# Designing a nanobody against a HicB family antitoxin

The target is a type II toxin-antitoxin system HicB family antitoxin from Cyanophyceae.

Target sequence, possibly a single domain: MLNYKGYTGQLNIDIEAGLIFGRVLGIRDVVTFKGDTVVEAKQAFQDSVDDYLEFCQELGQEPD

Starting nanobody, numbered sequentially: QVQLQESGGGLEQAGDSLRLSCAASGLTSSNYAMGWFRQAPGKEREFVAYIDGSDGSTYYTNSVKGRFTISRDNAKNTVYLQMNSLKPEDTAVYYCARALGNAIDRSEEYYHYWGQGTQVTVSS

The predicted pose of the binder on its target:
Amino acid sequence: MLNYKGYTGQLNIDIEAGLIFGRVLGIRDVVTFKGDTVVEAKQAFQDSVDDYLEFCQELGQEPD
Amino acid sequence: QVQLQESGGGLEQAGDSLRLSCAASGLTSSNYAMGWFRQAPGKEREFVAYIDGSDGSTYYTNSVKGRFTISRDNAKNTVYLQMNSLKPEDTAVYYCARALGNAIDRSEEYYHYWGQGTQVTVSS
């Protein structure tokens, strides 16, 4: 499990694709990310959380 | 604030080519995953193509494979849909869409920002 700015990211390994996929948990929107390595997947997770927060601010919504 | 604006739609004849553009503004992230969808009159909106935000991998619905090409110019924050060998069945309003994550798929639920659409009409 990854953590960033109070959000949790769940990781799954897709052995056939050779990729690490993840989803931001605990939010109503579908936000998924991927990387070839754990470092890349972690960065993609953090970027996705930052984008989600900006998205909520633009809509005038409280983030989950 | 993120905004998406499609352009390049128009009236074409079967066999012609047309390039659509989707200019994105207000983006602060380089993780730039985009898709194109289309909606013909009286039908549900359907997936056309997407381009991955990390490595630029592309995917196409079967009916457009070999005829359409999605590409992007990160310096201009613009995604293109090059449409070759147009058919009357391609007539639709075309929408571009952007995801919040870099892992995307064909389903609309993966896309959070949407443009207003541009009309493409292909006559026989």

All structures and effects come from comparing computer-predicted complexes, and none is measured.

## CDR3 and its neighbouring loops

Round 1. Assuming the binder acquires p.Thr28Arg/p.Asp52Phe/p.Leu100Gly, the complex is predicted to be far less stable. In the starting design, Thr28 hydrogen-bonds to target Glu54, Asp52 forms a salt bridge with target Lys34, and Leu100 rests against target Val31, Asp51, Tyr52 and Phe55. The variant has no reliable pose, so any explanation is an inference, but phenylalanine cannot pair with a charge and glycine has no side chain to pack.

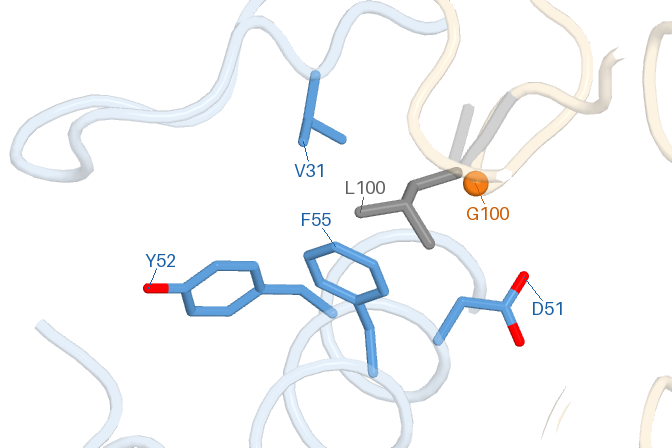
Binder p.Leu100Gly, overlaid on the earlier pose near target Val31, Asp51, Tyr52 and Phe55, with the old side chain gray, the new residue orange and the target blue. These views use one predicted model apiece and draw its polar contacts as dashes; the text goes by what most predictions agree on, which may be fewer bonds.

Round 2. Following p.Gly26Asn/p.Asn102Trp/p.His112Met, the complex shows impaired predicted binding. Binder Gly26 only grazes the target, but Asn102 hydrogen-bonds to the backbone of target Thr32 and Lys34, and His112 to that of target Val30. The new pose is uncertain, though tryptophan and methionine may be poor substitutes along this polar strand edge.

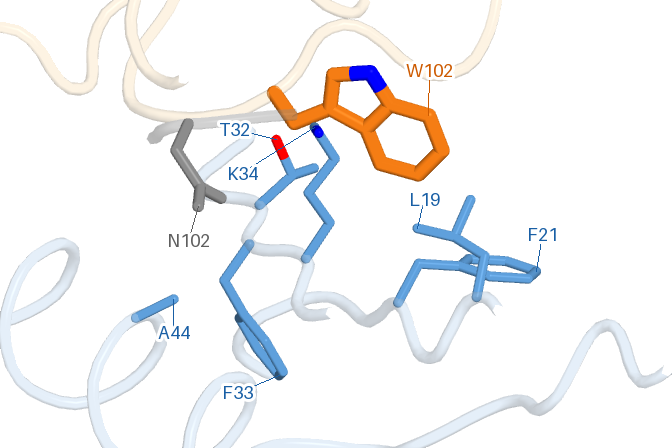
Binder p.Asn102Trp near target Thr32, Phe33 and Lys34.

Round 3. Bearing p.Leu100Phe/p.Asn102Ser, the binder is expected to bind less strongly. Its placement is unresolved. Phenylalanine may crowd the site that binder Leu100 fills, and serine may be too short to match the reach of Asn102 toward target Phe33 and Lys34.

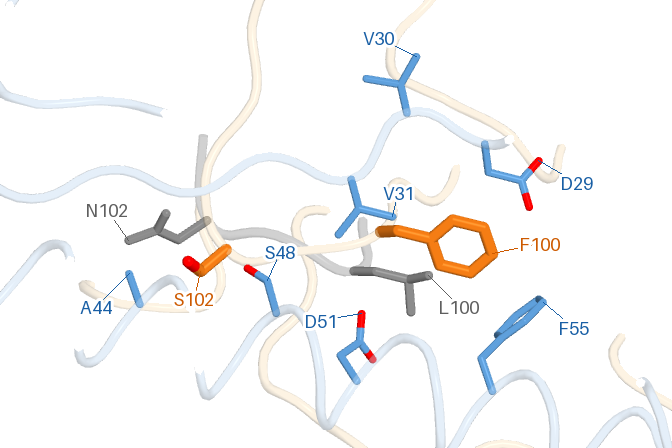
Binder p.Leu100Phe/p.Asn102Ser near target Val31, Ser48, Asp51 and Phe55.

Round 4. Introducing p.Ser54Asp/p.Arg98Tyr is predicted to lower binding. Binder Ser54 only brushes target Lys34, whereas Arg98 forms a salt bridge with target Asp51. No dependable pose emerges, but losing that charge pair is a plausible cost.

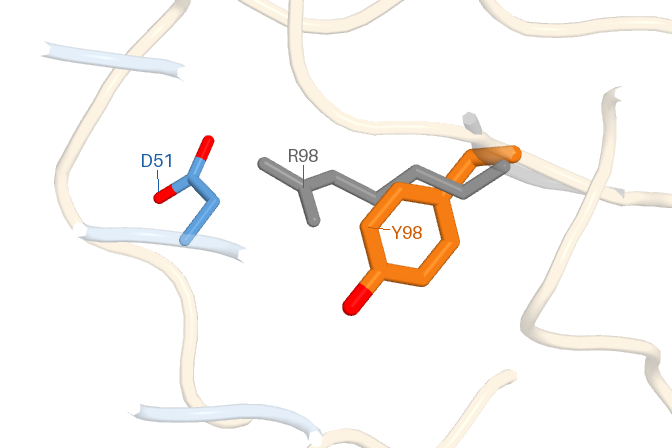
Binder p.Arg98Tyr, overlaid on the earlier pose beside target Asp51.

Round 5. The p.Thr28Asp/p.Asn102Gln variant, modelled with the target, is seemingly a much weaker binder. Its contacts are uncertain. Aspartate could repel target Glu54, the partner of binder Thr28, while glutamine carries the amide of Asn102 one carbon farther out, perhaps past its backbone partner.

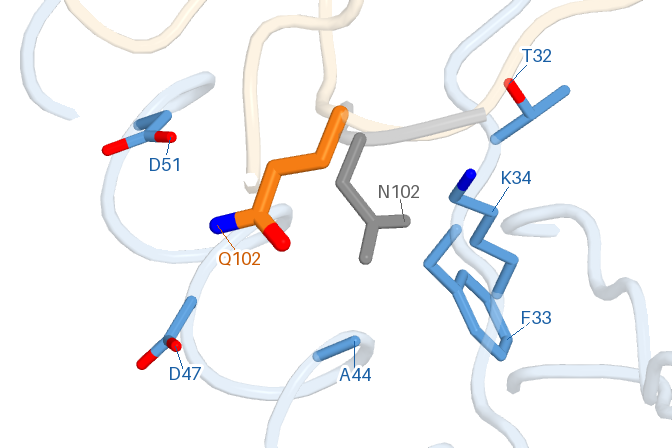
Binder p.Asn102Gln near target Thr32, Phe33 and Lys34.

Round 6. Introducing p.Gly101Ile/p.Asn102Glu into the binder sharply lowers its predicted affinity. Binder Gly101 skims target Val31, Thr32 and Ser48, possibly leaving no room for a side chain. Glutamate also lacks the side-chain hydrogen-bond donor of Asn102. Without a trustworthy pose, both explanations are tentative.

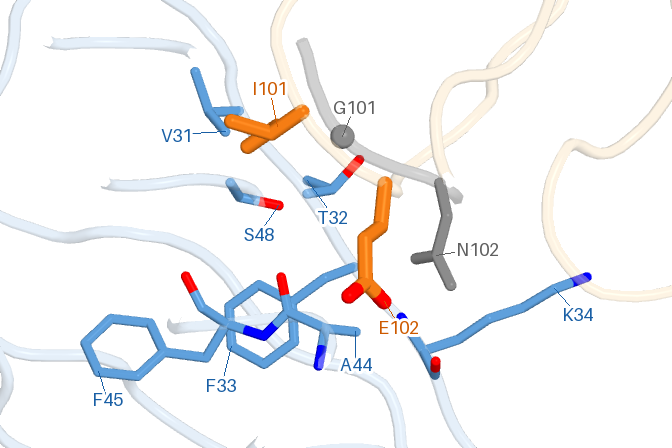
Binder p.Gly101Ile/p.Asn102Glu, overlaid on the earlier pose near target Val31, Thr32, Lys34 and Ser48.

Round 7. With p.Asp52Ser/p.Asn102Ser/p.Ala103Ser, the complex is predicted to be less stable. Binder Ala103 hydrogen-bonds through its backbone to target Thr32 and lies along the strand through target Lys34. The variant cannot be placed reliably, but it removes both the charge and the amide with which binder Asp52 and Asn102 hold that lysine.

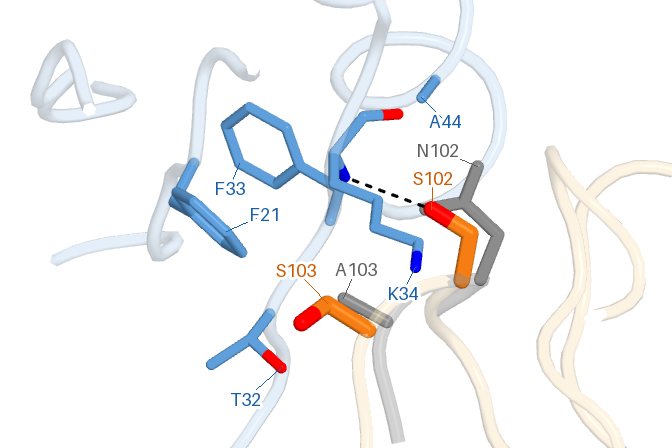
Binder p.Asn102Ser/p.Ala103Ser near target Thr32, Phe33 and Lys34.

## The acidic helix and the adjoining strand

Round 8. Following p.Leu27Arg/p.Leu100His, the complex shows improved predicted binding. Binder Leu27 has no steady contact, whereas Arg27 forms salt bridges with target Asp51 and Glu58 and lies against Glu54, all on one helix. Binder His100 keeps the packing of leucine and adds a hydrogen bond to target Asp51, which binder Tyr32 and Tyr113 now also engage.

These gains apparently outweigh the loss of the hydrogen bond from binder Thr28, and of the backbone-to-backbone bonds from Asn102 and Ala103 to target Thr32. Both mutations suit an acidic surface, though their shares cannot be separated. This variant becomes the running best.

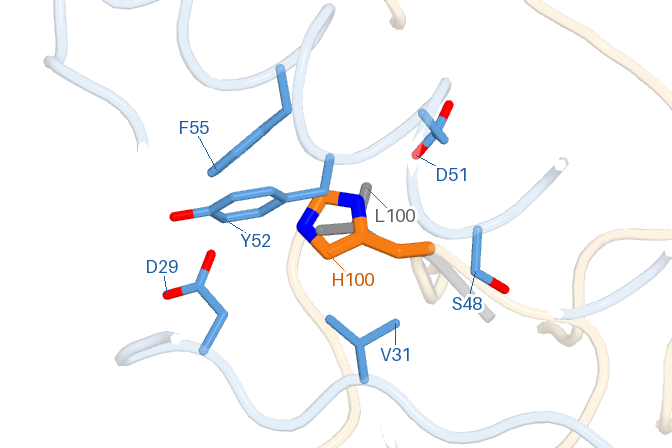
Binder p.Leu100His among target Val31, Asp51, Tyr52 and Phe55.

Round 9. Bearing p.His100Tyr/p.Gly101Asp/p.Ala103Trp, the binder is expected to bind far less strongly than the running best. The pose is unclear. Each mutation enlarges a residue lying close to the target, so crowding is plausible, and tyrosine may not reproduce the bond from binder His100 to target Asp51.

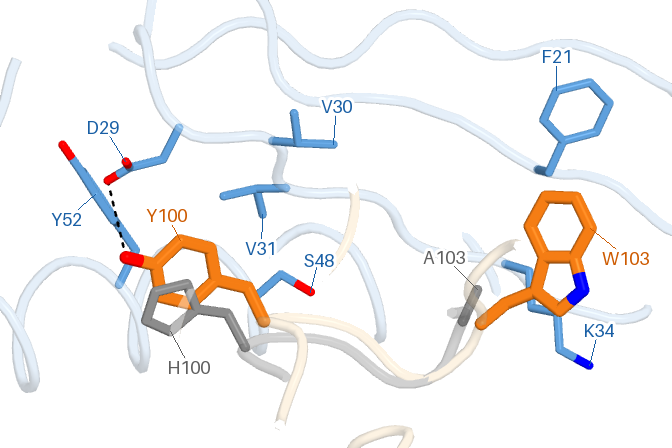
Binder p.His100Tyr/p.Ala103Trp near target Phe21, Val31, Lys34 and Tyr52.

Round 10. Introducing p.Ser54Arg/p.Asn102Glu is predicted to lower binding greatly. Binder Ser54 now packs against target Lys34, where arginine would bring like charges together, and glutamate again removes the amide of Asn102. Neither explanation is backed by a reliable pose.

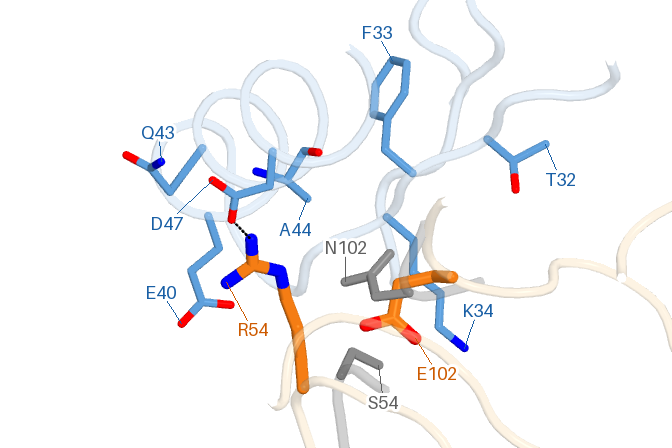
Binder p.Ser54Arg/p.Asn102Glu near target Phe33, Lys34 and Glu40.

Round 11. The p.His100Ser/p.His112Trp variant is seemingly a far weaker binder in the model. Both binder histidines combine a hydrogen bond with packing against target Phe55. The new arrangement is uncertain, but serine may underfill one site while tryptophan overfills the other.

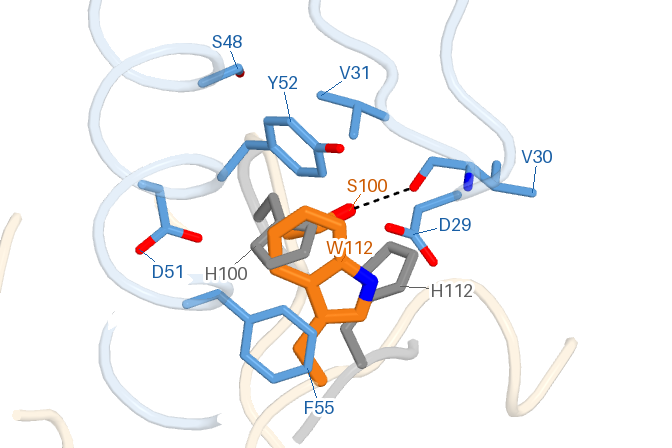
Binder p.His100Ser/p.His112Trp near target Asp29, Val30, Asp51 and Phe55.

Round 12. Introducing p.Asp52Glu/p.Ala103Ser into the binder raises its predicted affinity. Binder Glu52 preserves the salt bridge with target Lys34, and Ser103 keeps the contacts of alanine with target Thr32, Phe33 and Lys34. Binder Asn102 also regains its packing against Phe33. Such similar contacts explain little of the gain, although the longer acid may reach the lysine more comfortably.

Serine at 103 also appears in round 7, which suggests that the loss there owes more to its companion mutations. Glu52 and Ser103 both join the running best.

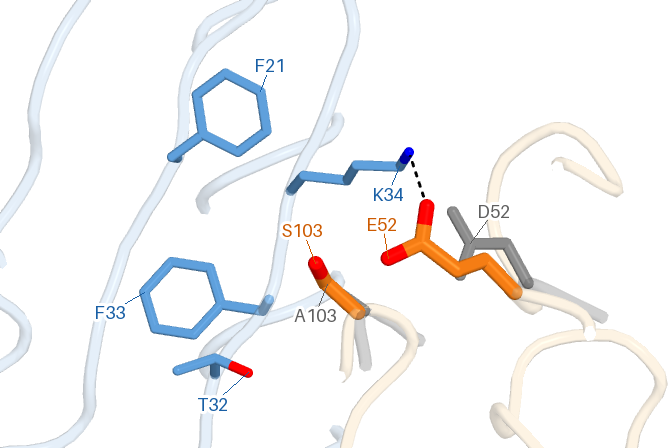
Binder p.Asp52Glu/p.Ala103Ser near target Thr32, Phe33 and Lys34.

## CDR3 and the surroundings of target Asp51

Round 13. Assuming the binder acquires p.Arg98Thr/p.Ala99Leu/p.Ser103Tyr, the complex is predicted to be much less stable. No convincing pose results. Threonine cannot keep the salt bridge from binder Arg98 to target Asp51, leucine adds hydrophobic bulk near that acid, and tyrosine may be too large to lie along the target strand.

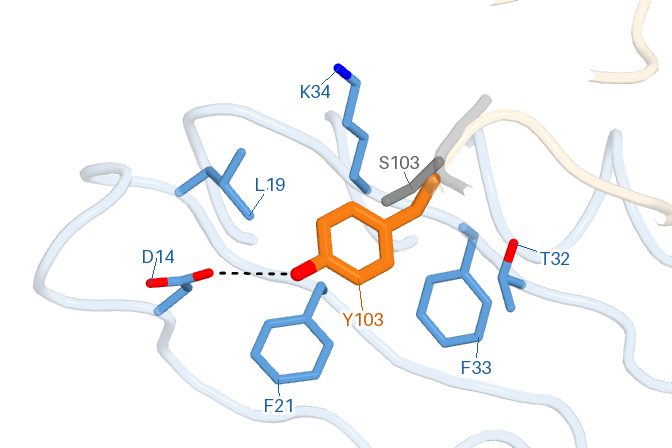
Binder p.Ser103Tyr near target Phe21, Thr32, Phe33 and Lys34.

Round 14. Following p.Ala99Phe/p.Asn102Ser, predicted binding is severely impaired. Binder Ala99 makes only glancing contact with target Asp51, and a ring there might displace the loop. Serine again shortens the side chain at 102. With the pose in doubt, either could be responsible.

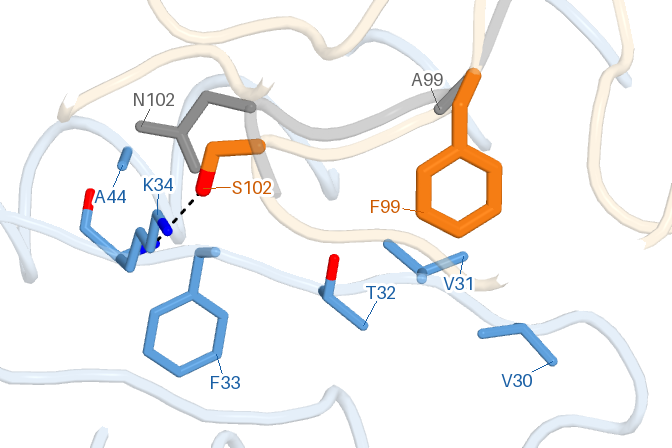
Binder p.Ala99Phe/p.Asn102Ser near target Val31, Thr32, Phe33 and Lys34.

Round 15. Bearing p.Tyr32Phe/p.His100Tyr, the binder is expected to bind much less strongly. In the running best, binder Tyr32 hydrogen-bonds to target Asp51, and His100 to both Asp29 and Asp51. The variant's contacts are unresolved, but phenylalanine lacks the hydroxyl, and tyrosine probably cannot link those acids as the two ring nitrogens of histidine can.

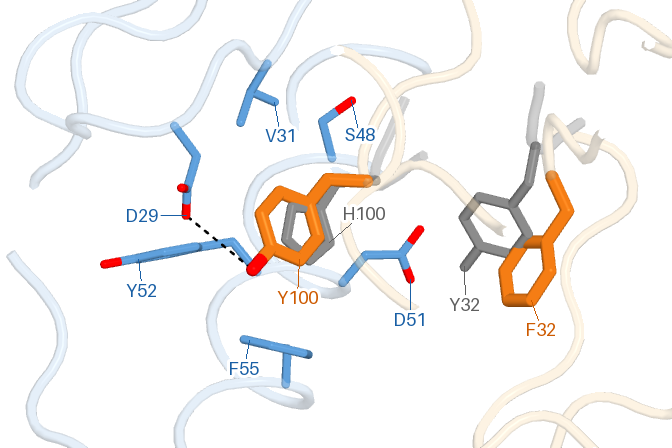
Binder p.Tyr32Phe/p.His100Tyr near target Asp29, Asp51, Tyr52 and Phe55.

Round 16. Introducing p.Tyr32Asp/p.Asp55Pro/p.Ser103Pro is predicted to lower binding steeply. Aspartate at binder position 32 would face target Asp51, and proline at 55 forfeits a salt bridge with target Lys34. Proline at 103 removes the backbone NH and may distort the loop beside target Thr32. An uncertain pose leaves these effects conjectural.

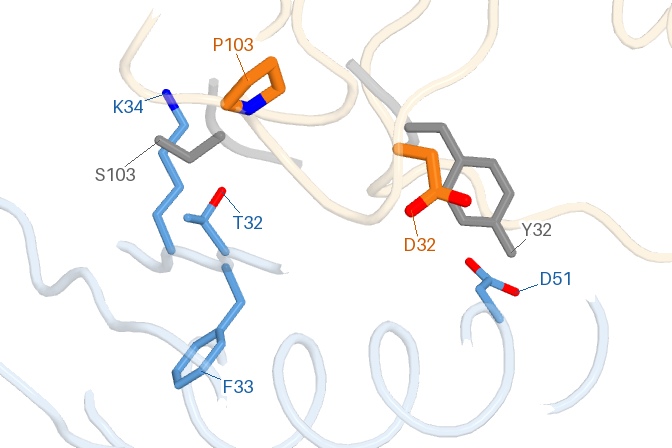
Binder p.Tyr32Asp/p.Ser103Pro near target Thr32, Phe33, Lys34 and Asp51.

## Contacts around target Lys34 and Val30

Round 17. The p.Ser54Asn/p.Ile104Gly/p.Glu109Leu variant, modelled with the target, is seemingly a stronger binder. Binder Asn54 packs against target Lys34 as serine does, Gly104 gives up a faint contact with target Thr32, and Leu109 touches target Val30 more lightly than glutamate.

Elsewhere, binder His100, Asn102 and Ser103 gain packing against target Asp51, Lys34 and Thr32, respectively, while binder Tyr32 loses its hydrogen bond and Asp55 its salt bridge. The mutated residues' own contacts do not explain the gain. Glycine may let CDR3 settle closer, and removing Glu109 may ease repulsion from an acidic target. All three mutations pass into the running best.

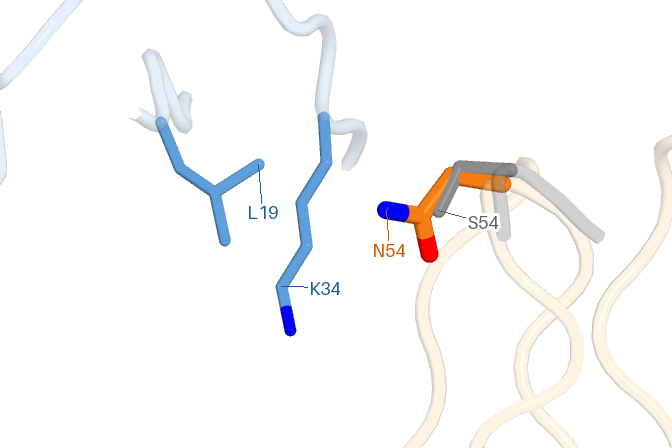
Binder p.Ser54Asn near target Leu19 and Lys34.

Round 18. Introducing p.Gly101Phe/p.Leu109Ile/p.His112Phe into the binder greatly lowers its predicted affinity. The pose is unreliable. Exchanging leucine for isoleucine at a marginal contact seems mild, so likelier causes are a ring in the narrow space at binder position 101 and the loss of polar His112, which bonds to the backbone of target Val30.

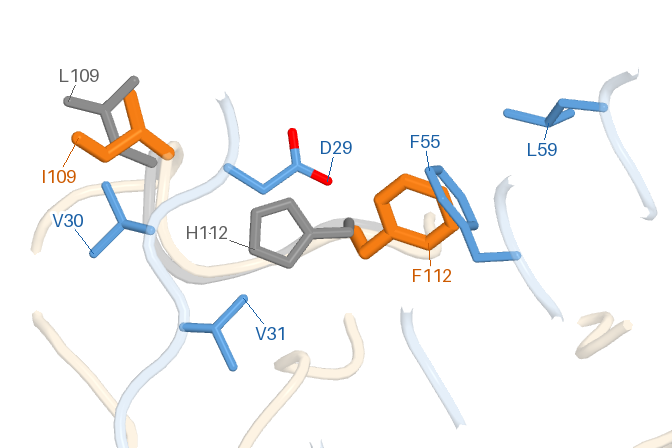
Binder p.Leu109Ile/p.His112Phe, overlaid on the earlier pose near target Asp29, Val30 and Phe55.

## What the target wants from a binder

The best design comes from round 17 and carries p.Leu27Arg/p.Asp52Glu/p.Ser54Asn/p.Leu100His/p.Ala103Ser/p.Ile104Gly/p.Glu109Leu. It has a confidently modelled interface and is predicted to bind far better than the start.

Its sequence is: QVQLQESGGGLEQAGDSLRLSCAASGRTSSNYAMGWFRQAPGKEREFVAYIEGNDGSTYYTNSVKGRFTISRDNAKNTVYLQMNSLKPEDTAVYYCARAHGNSGDRSELYYHYWGQGTQVTVSS

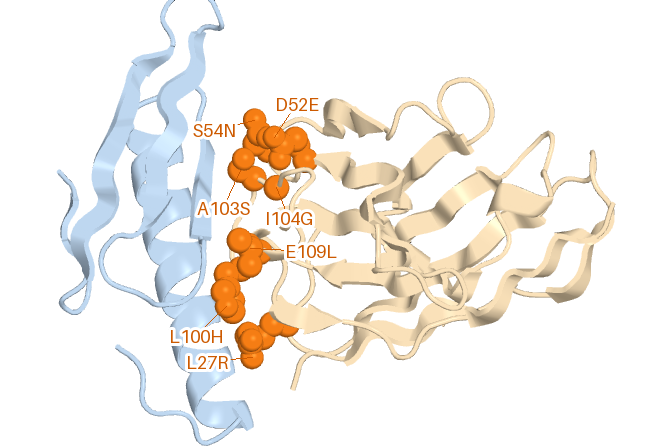
The whole final complex, with the target pale blue, the binder pale orange and the side chains that differ from the start as orange spheres.

Because mutations are tested in groups, the preferences at individual positions are inferred. Along the acidic helix, the predictions favor positive charge and hydrogen-bond donors. Binder Arg27 pairs with target Asp51, Glu54 and Glu58, while binder Arg98 and Tyr113 also hold Asp51. Binder position 100 suits a medium-sized polar ring, since histidine packs against target Val31, Tyr52 and Phe55 while bonding to Asp29 and Asp51.

Along the target stretch from Val30 to Lys34, the predictions favor histidine at binder position 112, asparagine at 102 and a small residue such as serine at 103, all hydrogen-bonding to the target, with Tyr110 adding packing. Target Lys34 suits an acid at binder position 52 and a compact, neutral neighbour at 54.

The predictions disfavor bulk at binder positions 99, 101 and 103, proline at 103, and acids facing the acidic helix. Every tested variant that replaces binder Tyr32, Arg98, His100, Asn102 or His112 fares worse, so these are the residues to keep.